The surface this nanobody covers is a short loop and its two flanking helices, plus the end of another helix, on a helix-turn-helix domain-containing protein from Faecalibaculum rodentium. It offers exposed backbone, a small nonpolar patch and several charged side chains. Every structure and binding outcome here is computed, and nothing has been measured.

Target: MTPSDALKTTMERAGLSATDMARALGVSRPAVVQAMGKTHPYADSLARYLEATGYIVWAVPESLHLDAITDDAIRIDAAAGPIK

Starting binder: QVQLVESGGGLVQAGGSLRLACIASGRTSSLTKMAWFRQAPGKEREFVAAIVFKVDLTYYGESVKGRFTISRDNAKNTVYLQMNRLKPEDTAVYFCAAATGQIEDYEDPSKWDFWGQGTQVTVSS

In silico complex, binder last:
Amino acid sequence: MTPSDALKTTMERAGLSATDMARALGVSRPAVVQAMGKTHPYADSLARYLEATGYIVWAVPESLHLDAITDDAIRIDAAAGPIK
Amino acid sequence: QVQLVESGGGLVQAGGSLRLACIASGRTSSLTKMAWFRQAPGKEREFVAAIVFKVDLTYYGESVKGRFTISRDNAKNTVYLQMNRLKPEDTAVYFCAAATGQIEDYEDPSKWDFWGQGTQVTVSS
């Protein structure tokens, strides 16, 4: 799932609108809408937005076979296209 | 498929307190939030407070901010409204509401999926 799709999905699961996110993060609503469409967000920006939805970000070794990852977990993949 | 039942209404003197409860039953697993609205005679239904279940986010109508507190019980599916420093203008039927999705405008009653029958709160001067 792309970073922006992950953010949208976690917001939907939590029932959080862009208005809710703006209030939780102390940012403008347009900033949230921009983050929801950002192809290449900075990792700390994405992590802050995901934390407002009740998710946390992990870096996990690929050699660690996590058979217990639930359907609620979201794998975030690098988005296609040029990094700006 | 969700039923909401309010309780705790009654008559109280100005400056007093009441605690309302709303119990949700049925297919409640999809609920993301609950709210209180109120309606005085001859007026439109007014937003009072809301709580978002996943991420302890609360909203308050301007006329009740600082006096009312919305909370959720540890048992879940039960939401409370603690009403302090009550005024005669708080007199209304108080309705519990619930929703399953995202809401941009919490004050719009049409955005809420399920409603209780209401409980009367009367504040005497």

Numbering runs sequentially along each chain, without an antibody scheme. The binder's CDR1 meets target Gly15 in the loop, CDR2 reaches from target Ala14 and Leu16 to Asp20, Arg23 and Thr53, and CDR3 lies along target Ser17 and its neighbours. Each variant is made from the template, the best design so far, and compared with it.

What does Val52Asp do in CDR2?

Result: The variant is expected to be a far weaker binder. Valine only grazes target Ala14 and Leu16, but with aspartate the binder cannot be placed reliably. A charge is probably costly beside this nonpolar patch.

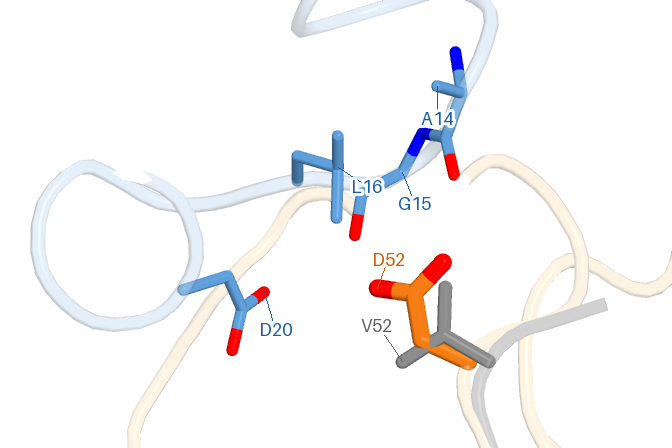
Val52Asp laid onto the template's pose, with the old side chain gray, the new one orange, and target Ala14, Gly15, Leu16 and Asp20 blue. Each close-up shows one of several predicted models, with close polar atoms joined by dashes; the text follows the consensus of the predictions, so the two can differ.

How does Thr58Leu + Glu104Asp fare?

Result: It comes out about level in the prediction and is not kept. CDR2 position 58 hydrogen-bonds to target Arg23 through its backbone, which leucine preserves. In CDR3, the shorter aspartate gives up glutamate's hydrogen bonds to target Ala18 and Thr19 and its salt bridge to Arg29. The contacts do not explain why this costs so little.

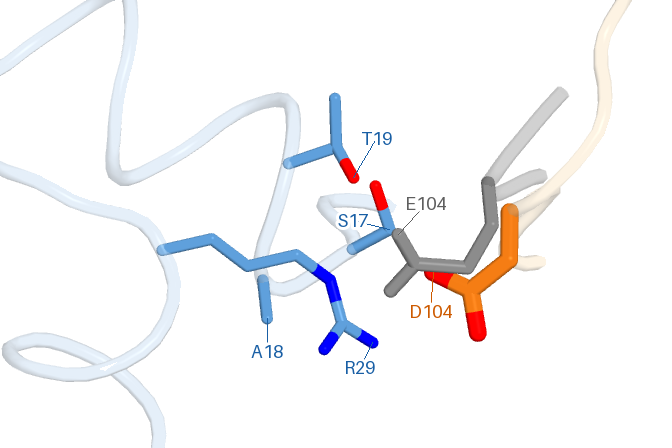
Glu104Asp beside target Ser17, Ala18, Thr19 and Arg29.

What follows from Lys54Ala + Pro109Leu?

Result: This pair comes out ahead in the prediction and becomes the template. Alanine in CDR2 rests against target Ala14 as lysine does, while neither residue at CDR3 position 109 makes lasting contact with the target. Shedding a flexible charge or altering the CDR3 backbone might help, but neither change is tested alone.

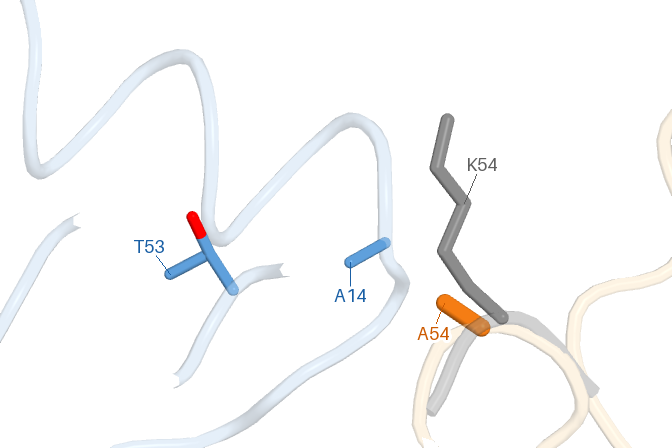
Lys54Ala with target Ala14 and Thr53.

What happens with Lys33Arg in CDR1?

Result: A weaker binder is expected, so lysine stays. Arginine keeps the hydrogen bond to the backbone of target Gly15 and adds a salt bridge to Asp20. However, binder Val55 loses target Thr53, and binder Gln102 loses target Glu12. The bulkier tip may disturb the fit more than the new charge pair repays.

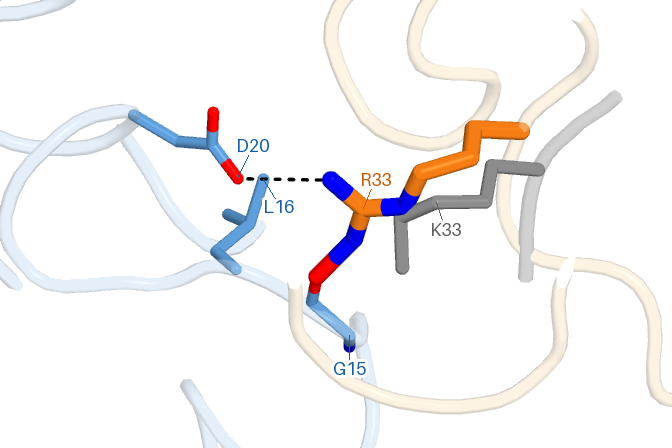
Lys33Arg near target Gly15, Leu16 and Asp20.

And Lys33Arg + Glu104Asp?

Result: The prediction puts it behind the template. Arginine again pairs with target Asp20, and binder Val55 again leaves target Thr53. Aspartate keeps the links to target Thr19 and Arg29, and bonds to Ser17 in place of Ala18. Since Lys33Arg falls behind on its own, it is the likelier cause.

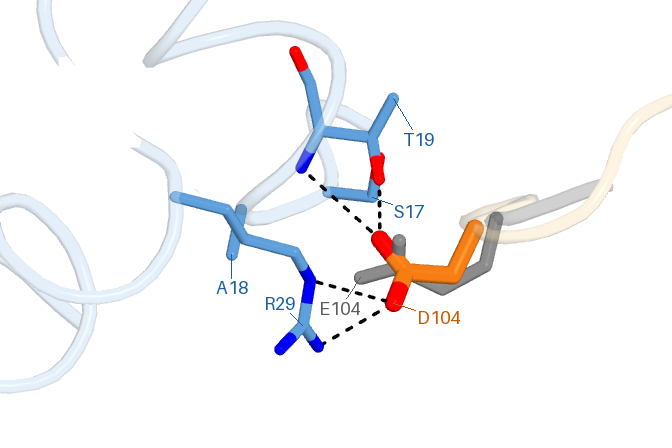
Glu104Asp among target Ser17, Ala18, Thr19 and Arg29.

Where does Lys33His + Val55Trp land?

Result: It is expected to be a weaker binder and is set aside. Histidine still bonds to target Gly15. In CDR2, tryptophan keeps target Leu16 but trades Thr53 for Ala24 and Ala52, while binder Gln102 and Ile103 lose their contacts with target Ser17. The large ring may shift the binder, though either change could be responsible.

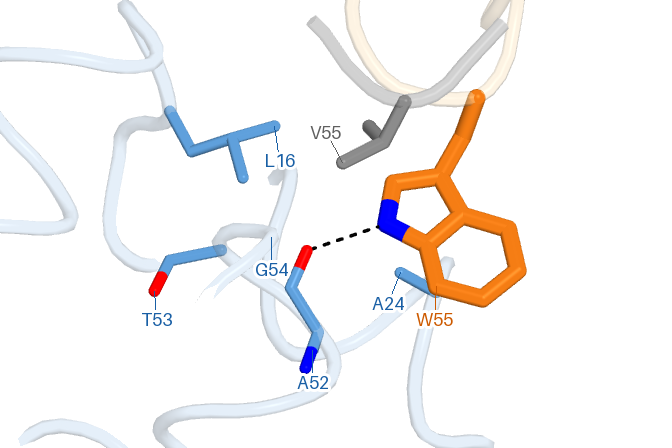
Val55Trp with target Leu16, Ala24, Ala52, Thr53 and Gly54.

What is the effect of Gly101Arg in CDR3?

Result: Predicted binding is about the same, and the template stands. Like glycine, arginine only brushes target Gly15, so its charge finds no partner on the target. Binder Ala54 loses target Ala14, and binder Val55 moves from target Thr53 to Ala52, with little apparent consequence.

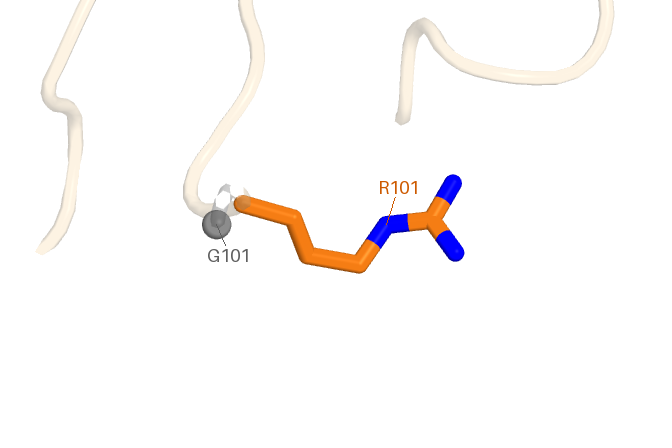
Gly101Arg, with no target residue close enough to draw.

What about Gly101Ala?

Result: This also ties in the prediction, and glycine remains. The added methyl group leaves the contact with target Gly15 as faint as before. Binder Val55 loses its packing against target Leu16 and Thr53, a loss the outcome does not reflect.

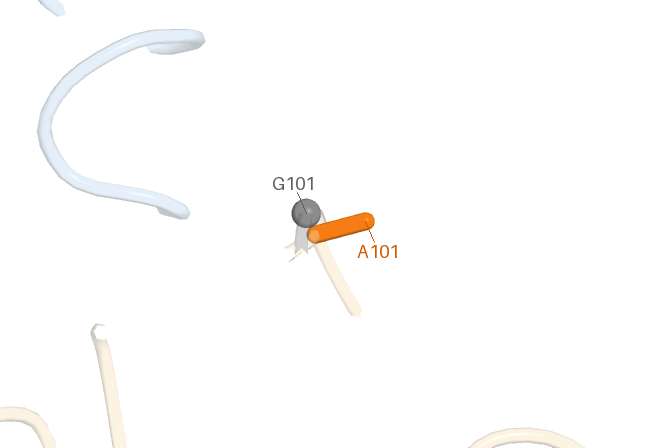
Gly101Ala, with no target residue within drawing distance.

How does Tyr59Thr in CDR2 compare?

Result: It is expected to be a stronger binder, and the change joins the template. Tyrosine hydrogen-bonds to target Asp20 and lies against both Asp20 and Arg23. Threonine leaves Asp20 but both touches and hydrogen-bonds to Arg23, and binder Leu57 gains contact with target Ala24. The smaller side chain plausibly lets CDR2 settle against this helix.

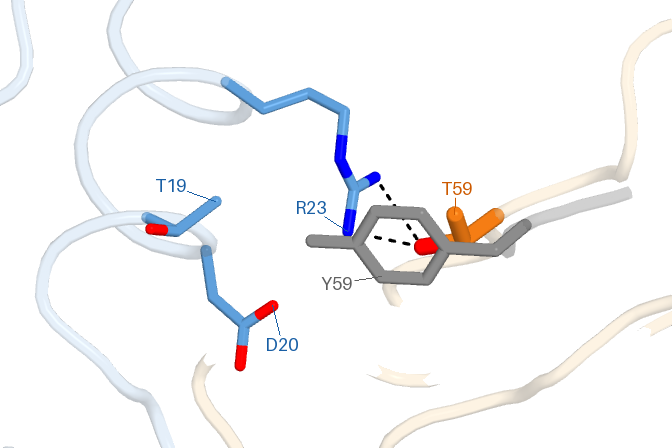
Tyr59Thr beside target Thr19, Asp20 and Arg23.

What does Lys33Thr bring?

Result: The variant comes out behind in the prediction. Threonine appears too short to make lysine's hydrogen bond to the backbone of target Gly15. Binder Leu57 also loses target Ala24, and binder Glu104 its bond to target Ala18, suggesting that lysine helps seat the other loops.

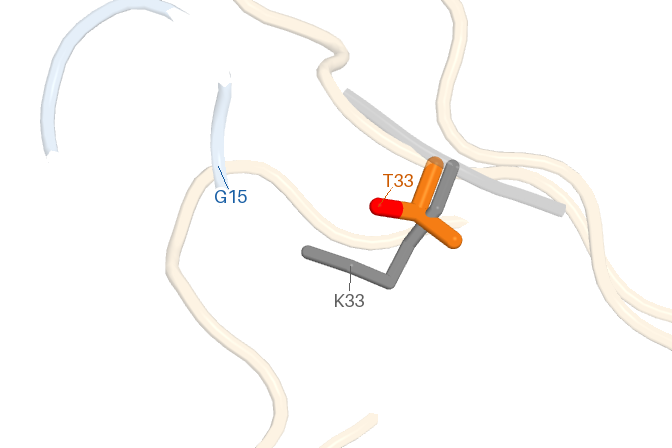
Lys33Thr with target Gly15.

How does Thr58Trp + Tyr106Lys turn out?

Result: A much weaker binder is expected. Position 58 keeps its backbone bond to target Arg23, although binder Thr59 no longer lies against that residue. In CDR3, lysine replaces tyrosine's hydrogen bond and packing at target Asp20 with a salt bridge. The charge pair may be a poor substitute for the ring, or tryptophan may crowd its neighbours.

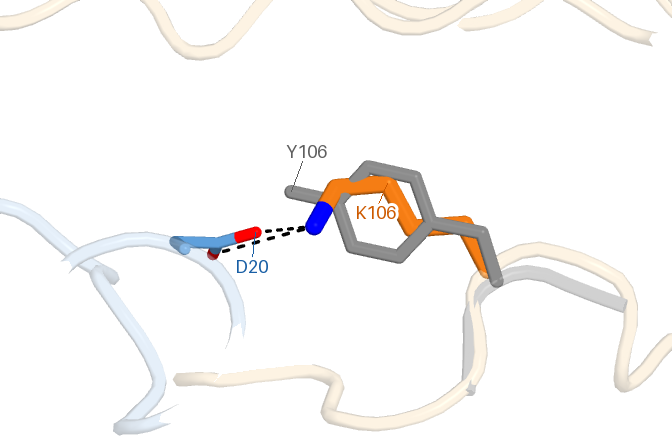
Tyr106Lys next to target Asp20.

What comes of Thr59Arg + Tyr106Arg?

Result: It falls far behind in the prediction. The template uses these positions to hold target Arg23 and Asp20, whereas the variant has no dependable bound arrangement. Repulsion between binder Arg59 and target Arg23 is one possible reason, and loss of the tyrosine ring is another.

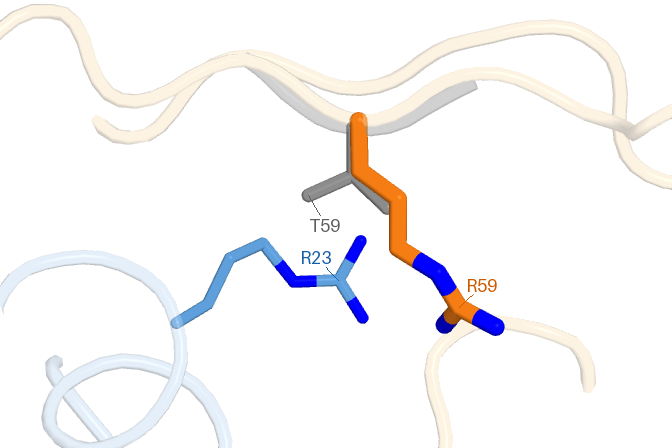
Thr59Arg with target Arg23.

Where does Glu104Asp + Glu107Asp stand?

Result: The two CDR3 changes leave predicted binding about unchanged and are not carried forward. Asp104 loses target Ser17 and Ala18 but keeps the hydrogen bond to Thr19 and the salt bridge to Arg29, which may be enough. Binder position 107 has no persistent target contact with either acid.

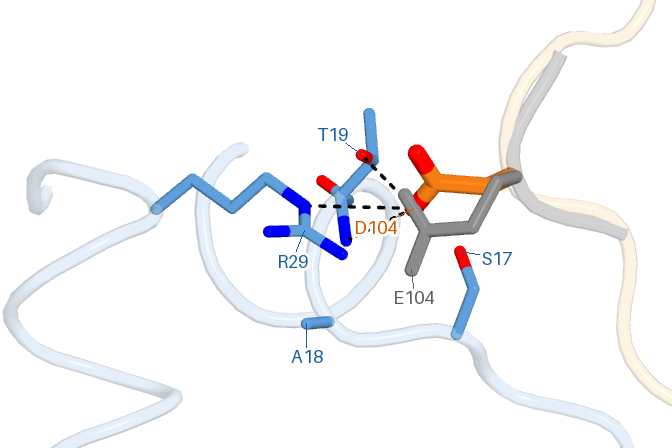
Glu104Asp facing target Ser17, Ala18, Thr19 and Arg29.

What does Gln102Tyr + Glu104Tyr do?

Result: This variant is expected to be a far weaker binder. In the template, Gln102 lies across target Glu12, Gly15, Leu16 and Ser17 and bonds to the Leu16 backbone, while Glu104 holds the start of the next helix. With two tyrosines, no convincing complex emerges. The rings may be too bulky for this close polar fit, and the negative charge is gone too.

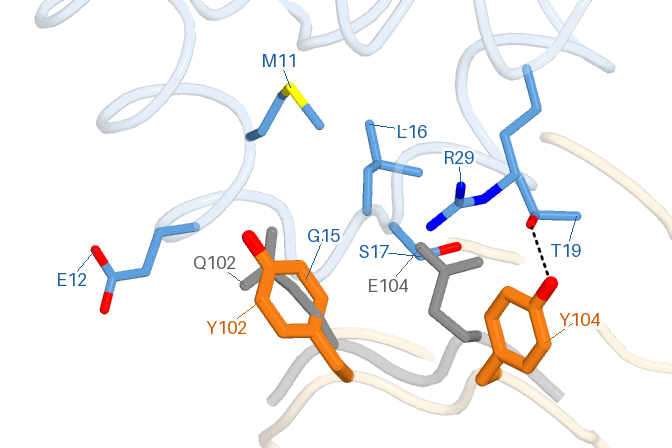
Gln102Tyr + Glu104Tyr along target Glu12, Gly15, Leu16, Ser17, Thr19 and Arg29.

How does Glu104Leu fare?

Result: In the prediction it comes out behind. Leucine merely skims target Ser17 and Thr19, losing glutamate's hydrogen bonds and its salt bridge to target Arg29. The start of a helix exposes backbone NH groups, which, with an arginine nearby, probably explains why an acid suits this site.

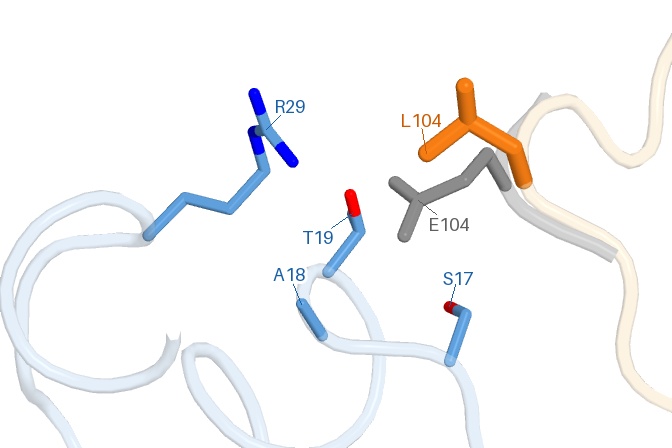
Glu104Leu near target Ser17, Ala18, Thr19 and Arg29.

What happens with Leu57Arg + Ile103His?

Result: The prediction places it far behind. Leu57 in CDR2 lies against target Asp20, Arg23 and Ala24, and Ile103 in CDR3 bonds through its backbone to target Ser17. The variant's placement is uncertain, so its contacts cannot be read. A positive charge beside target Arg23 may be unfavorable, but histidine could also contribute.

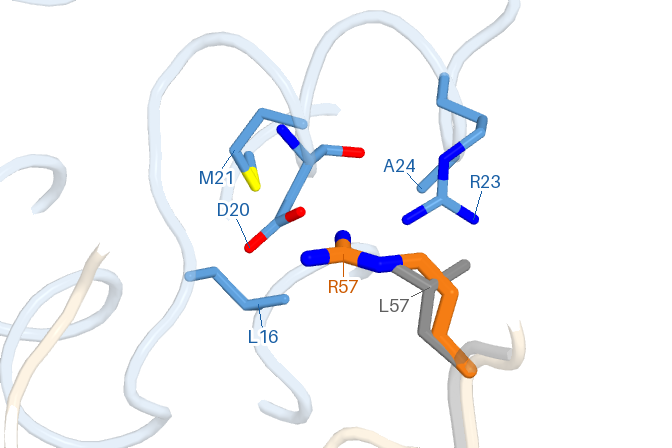
Leu57Arg laid onto the template's pose, with target Leu16, Asp20, Met21, Arg23 and Ala24.

The best design overall carries Lys54Ala + Tyr59Thr + Pro109Leu. It is expected to be a much stronger binder than the starting design, and its interface is predicted with moderate confidence.

Final binder: QVQLVESGGGLVQAGGSLRLACIASGRTSSLTKMAWFRQAPGKEREFVAAIVFAVDLTTYGESVKGRFTISRDNAKNTVYLQMNRLKPEDTAVYFCAAATGQIEDYEDLSKWDFWGQGTQVTVSS

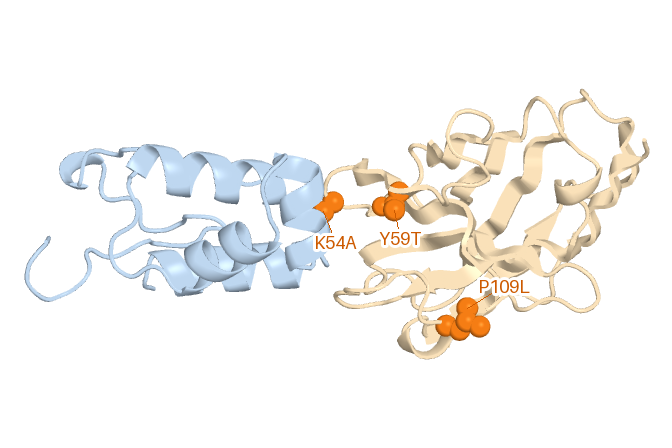
The final complex, with the target pale blue, the binder pale orange and the side chains that differ from the start as orange spheres.

The predictions favor a binder that hydrogen-bonds to the target's exposed backbone: Lys33 to target Gly15, Gln102 to target Leu16, and Glu104 to target Ala18. Position 104 also meets target Thr19 and Arg29, and aspartate appears tolerable there. In CDR2 they favor modest nonpolar side chains, with Val52 and Val55 on target Leu16 and Leu57 along the helix, together with a small polar Thr59 at target Arg23. Binder Tyr106 is worth keeping against target Asp20, while position 101 is permissive. The evidence for binder positions 55, 57, 102 and 106 comes only from paired changes.

The predictions argue against an acid at binder position 52, replacing Lys33, and removing the acid at 104. Less certainly, they disfavor large rings at 55 or 102 and positive charges at 57, 59 or 106. On this surface they appear to favor a close fit over an extra salt bridge to target Asp20.